Designing a minibinder against a Novosphingobium thioesterase

The target was a thioesterase from Novosphingobium, or possibly one domain of it. The site consisted of an exposed strand edge and the helical surface beside it.

Target sequence: MTSPPPLTSLAPVNGTIVPSGNEDASGSHHYPLRVYYDDTDAGGVVYHANYVAWFERARSDLLEVLGIDQSAALEDGSGLYTVAEVHVRYLAPARLGDTVIIVTTAQQVGKVRCTLHQTAWRGETKLAEGVVKVGFIGRDGRPRRQPEAGNRPSPLSHPYTPLRPHPLRKDTNDPRPARPHA

Starting minibinder, 94 residues: PPPRRATLSVPRGLSDPARRAELKRELRALLPGASDAVLDRILSRLSAPGDPRAPDEALEMIARYGPHGYPHFSLRSEDGHTVVTYAASEEDAQ

The predicted pose of the binder on its target:
Amino acid sequence: MTSPPPLTSLAPVNGTIVPSGNEDASGSHHYPLRVYYDDTDAGGVVYHANYVAWFERARSDLLEVLGIDQSAALEDGSGLYTVAEVHVRYLAPARLGDTVIIVTTAQQVGKVRCTLHQTAWRGETKLAEGVVKVGFIGRDGRPRRQPEAGNRPSPLSHPYTPLRPHPLRKDTNDPRPARPHA
Amino acid sequence: PPPRRATLSVPRGLSDPARRAELKRELRALLPGASDAVLDRILSRLSAPGDPRAPDEALEMIARYGPHGYPHFSLRSEDGHTVVTYAASEEDAQ
């Protein structure tokens, strides 16, 4: 018998697209995480270097929420999204046990590149802020147009994309991110 | 006292051993907690022209081992180089 251990059927722990409460504003992607020991230095403080990694995890989660399978795109040679440029400003430390919400919005979406704004929050406290330019890169490392996806805009420009049912996401767990700011 | 700005510019496709050794010394000064093996891997990723995952992998390692005390960090591609900057202010980061 080679079956894995029995597991409770759980939804993946993904961020969510949070629509704007204002008709003329874009929504945002909210990605929650908890600070654990391996995220901290000897004093229990998350230093600014971890925000870069947390921003990357949030961007990866956003692509999954939008239905983009980066592993499949890499394997079939169509390409992948990668960082062309990142700028991060560190504002305040996070500490062991904090819940941190990463908020991502699209500032500019082009055919080859997108500019994202990312912030990290503990409750109403902004911990870090960054601007990230991502590009779509083929297997040869050269820029390419983002996947056609028919005639629709880049997936990074759809903050209101309805969450499609995913087999793992229809499980009984309903994670709720904290409100990112006042 | 740490300088207001610290930057490293790595050409993609780096193959000259003398230039690589020079850049490794500069990188070691920027990342004093990183082992020799880590520094070599970072340089390989910063200089890798044909691997689409290399920029993100370099970013993760540089972020993990980067110097403390700089509130601004950037990484960008410019004229065939990967440029990493730590700065005391947004103005200094440019």

The binder's second strand paired with the target's strand between Val86 and Tyr90, while its third helix lay against the target's Ala49, Val52 and Val83. A script chose mutations and applied them to the best design so far, called the working design here. All structures and binding effects came from computation, not measurement.

The first design carried G66K, at a binder loop glycine that made no lasting contact with the target. Introducing it greatly decreased predicted affinity, and the complex could not be modelled reliably. Glycine allows backbone shapes that other residues resist, so lysine may have strained the loop in this setting.

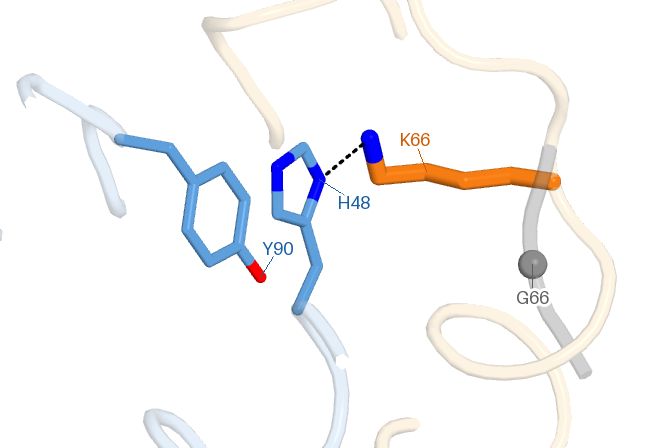
G66K with the target's His48 and Tyr90, showing the old residue in gray, the new one in orange and target residues in blue. Here and below, any dashes link polar atoms that lie close in one sampled model; the description keeps to bonds found in a majority of the models.

The next design combined G66K with H72Y, at a binder strand histidine that rested against the target's Arg89. The computed consequence was a loss in binding. Tyr72 still lay on Arg89, Lys66 found no regular partner, and the binder's Leu59 lost touch with the target's Val52. Given the previous result, lysine was the likelier cause.

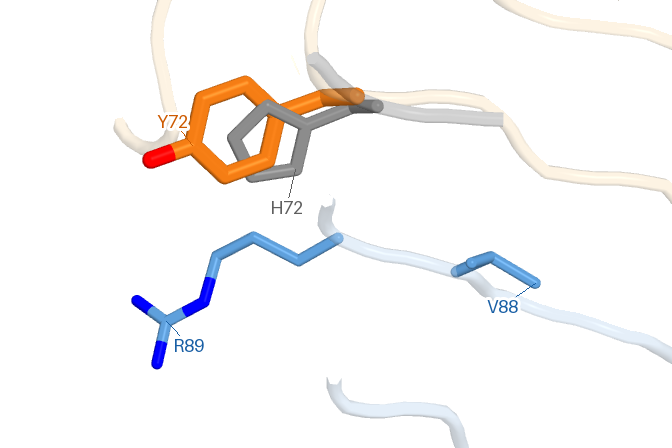
H72Y with the target's Val88 and Arg89.

D56L and L59Q changed the binder's third helix. Asp56 had hydrogen bonded to the target's Thr82 and the backbone of Val83, while Leu59 sat among the target's Val52, Val83 and Val86. With the working design as the baseline, the pair lowered predicted affinity. Leu56 touched only the target's Glu56, and Gln59 kept only Val52. Either the missing hydrogen bonds or the thinner hydrophobic packing could have been responsible.

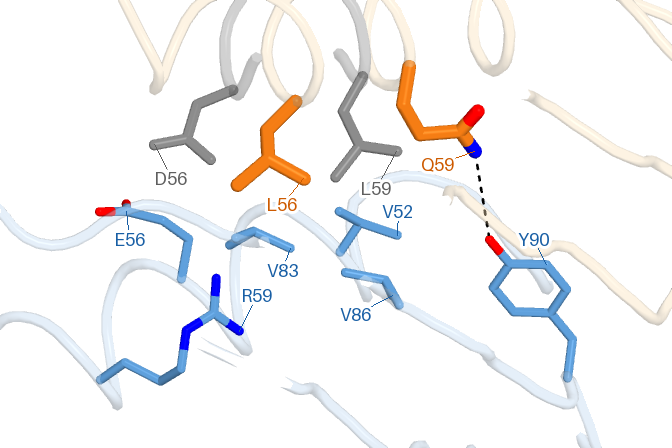
D56L and L59Q, with the old binder laid onto the new pose, near the target's Val52, Glu56, Val83 and Val86.

S77R replaced a binder strand serine that only grazed the target's Ala84. Versus the working design, this variant was predicted to be about as good a binder. Arg77 made a backbone hydrogen bond with Ala84, which brought no evident benefit. The mutation was not kept.

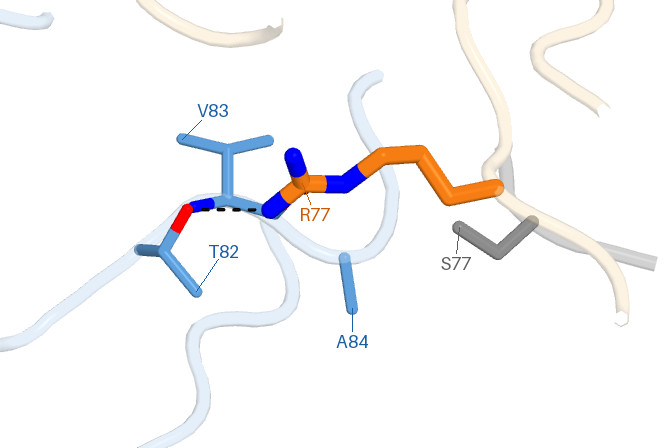
S77R with the target's Thr82, Val83 and Ala84.

G66L, at the loop glycine, came with F73A. The binder's Phe73 had packed against the target's Val52 and Tyr90 and paired through its backbone with Val88. In the model, this was a strongly affinity-reducing change, leaving no trustworthy placement for the binder. Losing the ring and the loop's flexibility together may have been too much.

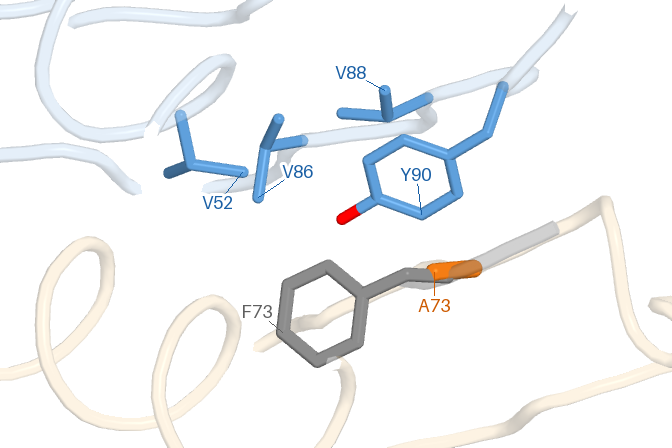
F73A with the target's Val52, Val86, Val88 and Tyr90.

F73A was then paired with R53D, at a binder helix arginine that touched the target's Leu74. The pair was expected to leave the binder far less able to bind. Again no dependable complex emerged, so there were no contacts to explain the loss.

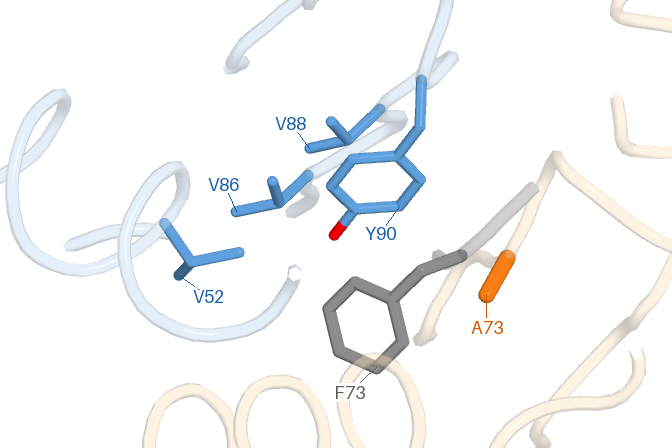
F73A beside target residues Val52, Val86, Val88 and Tyr90.

Another design carried F73A alone, replacing the ring that lay on the target's Val52 and Tyr90. Introducing it decreased predicted affinity. Ala73 held the backbone bond to Val88 but lost the side-chain packing, which suggested that the side chain contributed. The drop was milder than with G66L or R53D added, so each of those probably did harm too.

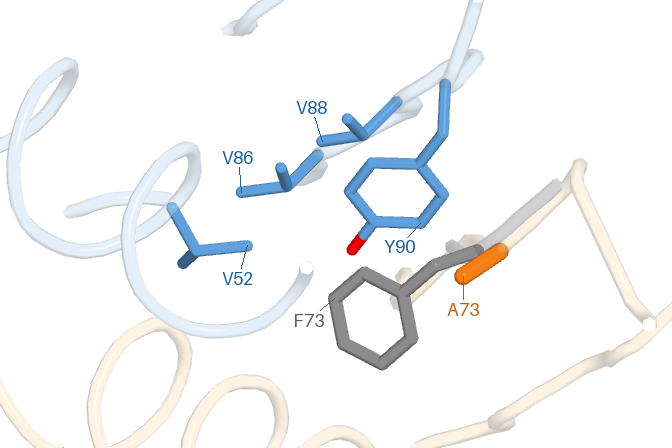
F73A and the target's Val52, Val86, Val88 and Tyr90.

D56L and F73V replaced both the aspartate bonded to the target's Thr82 and Val83 and that same ring. The computed effect on complex formation was a large loss, and the binder could not be placed with confidence. Leucine's side chain cannot hydrogen bond and valine has little reach, so the helix and strand may have loosened together.

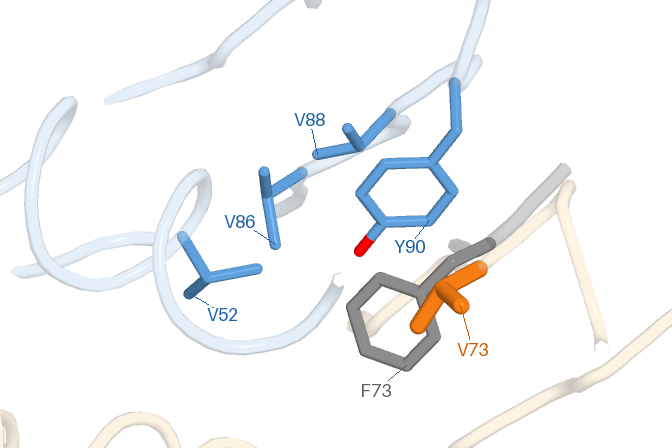
F73V with the target's Val52, Val86, Val88 and Tyr90.

H72Y was next tried alone, at the histidine that leaned on the target's Arg89. Relative to the working design, it raised predicted affinity. Tyr72 hydrogen bonded to the target's His87, and the binder's Phe73 picked up contact with the target's Val86. His87 and Arg89 project from the same face of their strand, and the longer tyrosine probably reached a partner there that histidine had not. This became the working design.

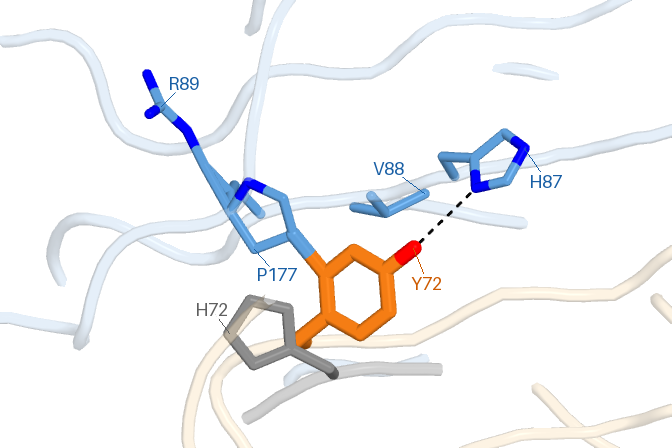
H72Y with the target's His87, Val88 and Arg89.

P49E changed a binder loop proline with no settled target contact, and F73Q replaced the ring now touching the target's Val52, Val86 and Tyr90. The variant was predicted to bind about as well as the working design. Gln73 kept the backbone pairing and hydrogen bonded to Tyr90. The binder shifted, its Asp56 gaining a salt bridge to the target's Arg59 while its Pro52 let go of the target's Thr82 and Ile137. Gains and losses seemed to cancel, and the pair was set aside.

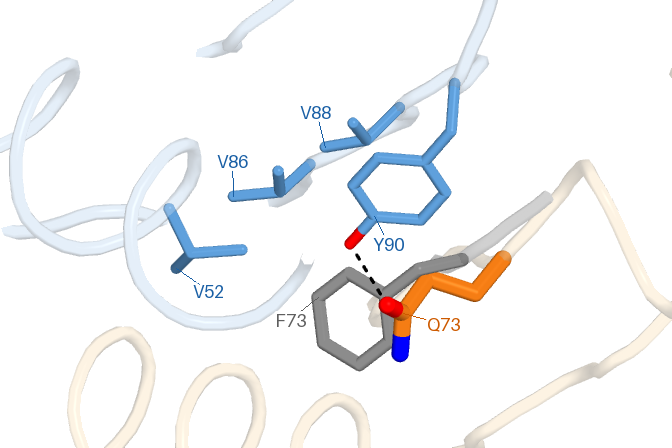
F73Q with the target's Val52, Val86, Val88 and Tyr90.

Y72M and R76N altered the binder strand, where Tyr72 bonded to the target's His87 and Arg76 lay against the target's Glu85. This was modelled as a strongly affinity-reducing change. Met72 rested on Arg89 without the His87 bond, and although Asn76 hydrogen bonded to Glu85, the binder shifted. Losing the tyrosine's bond, or the positive charge beside Glu85, could explain the drop.

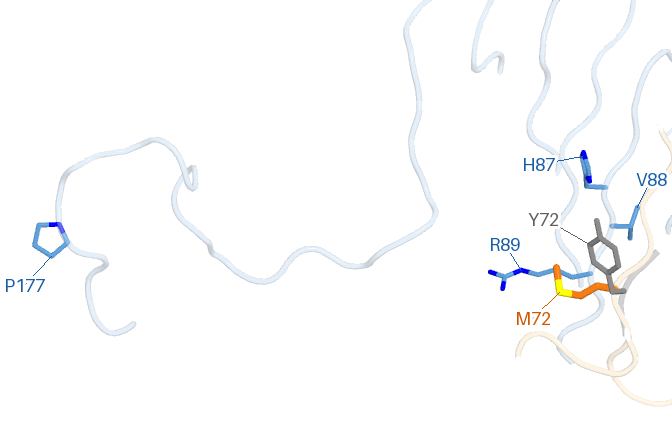
Y72M with the target's His87, Val88 and Arg89.

P71R was combined with F73Q. The binder's Pro71 had paired with the backbone of the target's Tyr90, and Phe73 still lay on Val52, Val86 and Tyr90. The pair was expected to leave the binder better able to bind. Arg71 kept the pairing and added hydrogen bonds to the backbone of Tyr90 and Leu91. Gln73 again bonded to Tyr90, and the binder shifted, forming the salt bridge from its Asp56 to the target's Arg59. Since F73Q had been modelled as neutral alongside P49E, arginine's long, hydrogen-bonding side chain plausibly made the difference, though it was never tested alone. Both mutations joined the working design.

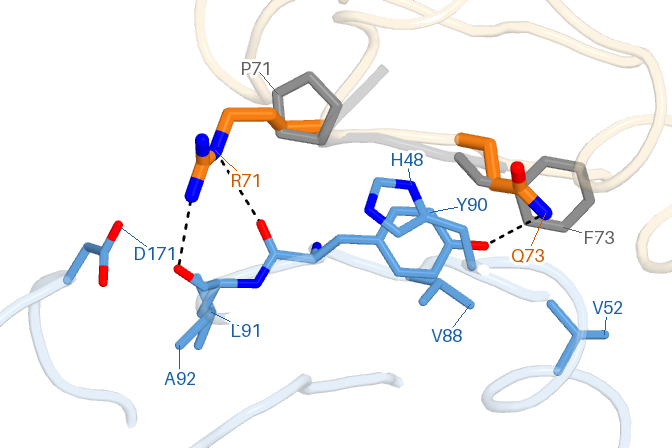
P71R and F73Q with the target's His48, Val52, Val88, Tyr90 and Leu91.

L59S changed the binder helix leucine, which by now touched only the target's Val86. Introducing it left predicted affinity essentially unchanged. Ser59 still reached Val86, while the binder's Asp56 met the target's Val83 and came close to the target's like-charged Glu56. Bulk at binder position 59 apparently mattered little in this arrangement. Leucine stayed.

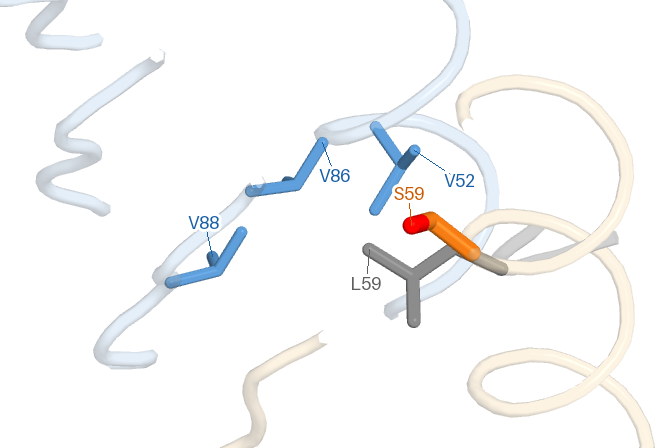
L59S with the target's Val52, Val86 and Val88.

G66K and S77R were then tried together. The binder's Gly66 still had no regular partner, while Ser77 now paired with the backbone of the target's Ala84. The computed consequence for binding was a gain. Lys66 hydrogen bonded to the target's His48 and lay against Tyr90, which Gln73 ceased to pack against, and Arg77 simply kept the backbone bond. The earlier shift may have given lysine partners it had lacked in the starting design, although arginine could also have contributed. Both mutations were carried forward.

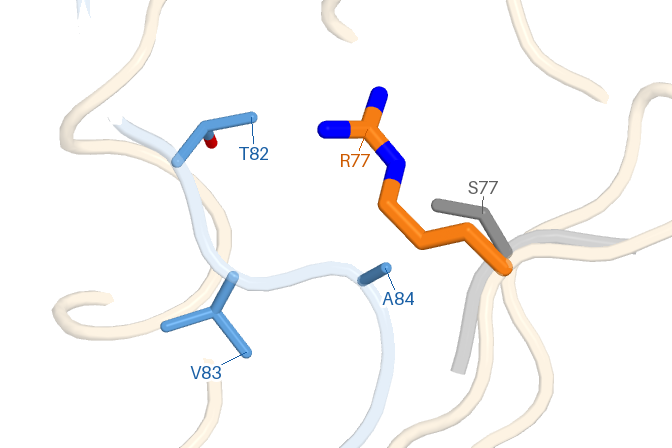
S77R beside target residues Thr82, Val83 and Ala84.

R64N and R71E replaced two binder arginines. Arg64 had rested on the target's Tyr47, and Arg71 had bonded to the backbone of Tyr90 and Leu91. Against the working design, the pair sharply lowered predicted affinity. Asn64 only brushed Tyr47 and Ala49, and Glu71 retained just the strand pairing. Glutamate's side chain cannot donate hydrogen bonds to backbone carbonyls and asparagine is short, so both may have contributed.

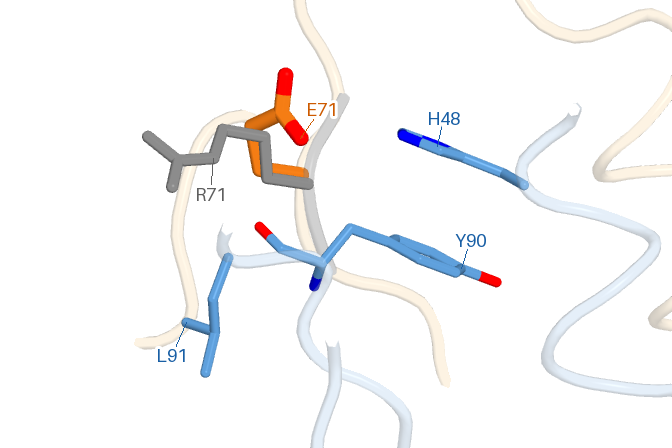
R71E with the target's His48, Tyr90 and Leu91.

E60Y came with Q73W. The binder's helical Glu60 had touched the target's Ala49 and Val52, and Gln73 had bonded to Val88 and Tyr90. This variant was predicted to be much the weaker binder. Tyr60 traded Val52 for Ala53, while Trp73 kept the hydrogen bonds and packed against His48, Val52, Val88 and Tyr90. The binder's Glu90 lost its packing against the target's Arg89. These contacts did not readily explain so large a loss, though two bulky rings may have crowded the interface.

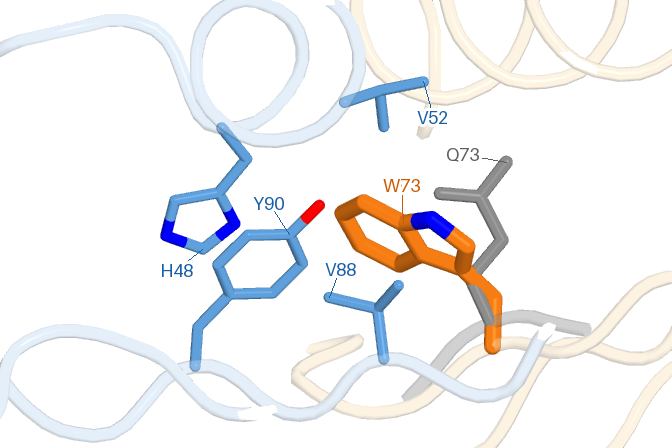
Q73W with the target's His48, Val52, Val88 and Tyr90.

P52Y replaced a binder loop proline that touched the target's Leu80 and bonded through its backbone to Thr82. The change was computed to be strongly affinity-reducing. Tyr52 kept Leu80 but lost the hydrogen bond, and the binder's Pro55 came away from the target's Val83. Proline's rigidity had probably helped position the start of the helix.

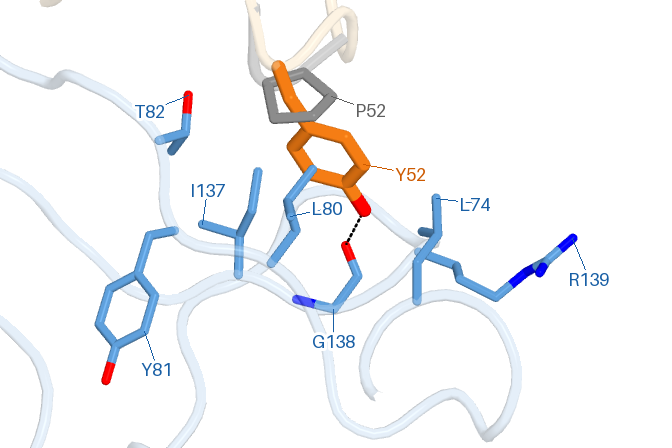
P52Y with the target's Leu80, Tyr81, Thr82 and Ile137.

L59M and L75F changed two binder leucines. Leu59 at this point touched the target's Val52 and Val86, and Leu75 paired with the Val86 backbone. The variant was expected to be about as able to bind as the working design. Met59 kept only Val86, while Phe75 held the pairing and added contact with Ala84, perhaps an even trade. Neither was kept.

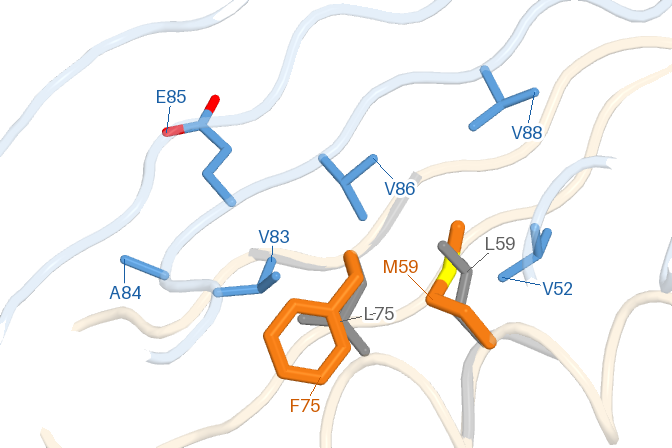
L59M and L75F with the target's Val52, Val83, Ala84 and Val86.

The best design overall carried G66K, P71R, H72Y, F73Q and S77R. It was predicted to bind far better than the starting design, with a confidently modelled interface.

Final sequence: PPPRRATLSVPRGLSDPARRAELKRELRALLPGASDAVLDRILSRLSAPGDPRAPDEALEMIARYKPHGYRYQSLRREDGHTVVTYAASEEDAQ

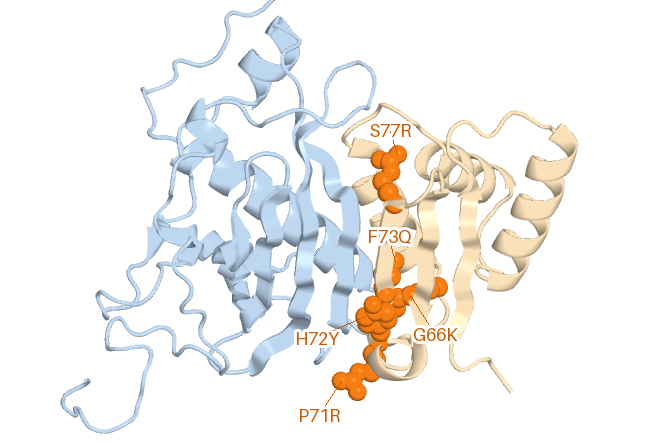
The whole final complex, with the target pale blue, the binder pale orange and side chains that differ from the start as orange spheres.

The predictions favored a binder strand whose positions 71, 73, 75 and 77 paired with the backbone of the target's Tyr90, Val88, Val86 and Ala84. Around that frame, they favored hydrogen-bonding side chains: arginine at 71 for the Tyr90 and Leu91 backbone, tyrosine at 72 for His87, and glutamine at 73 for Tyr90, where phenylalanine also served through packing. Lysine at 66 reached the target's His48 only in the later, shifted arrangement. In and near the binder helix, they favored proline at 52, aspartate at 56 facing the target's Arg59, and a long side chain at 64 against Tyr47, while position 59 tolerated serine or methionine.

The predictions argued against alanine at binder position 73, tyrosine at 52, and lysine at 66 where it had no partner. Less certainly, because these changes came only in pairs, they also argued against leucine at 56, methionine at 72, large rings at both 60 and 73, and giving up the arginines at 53, 64, 71 and 76.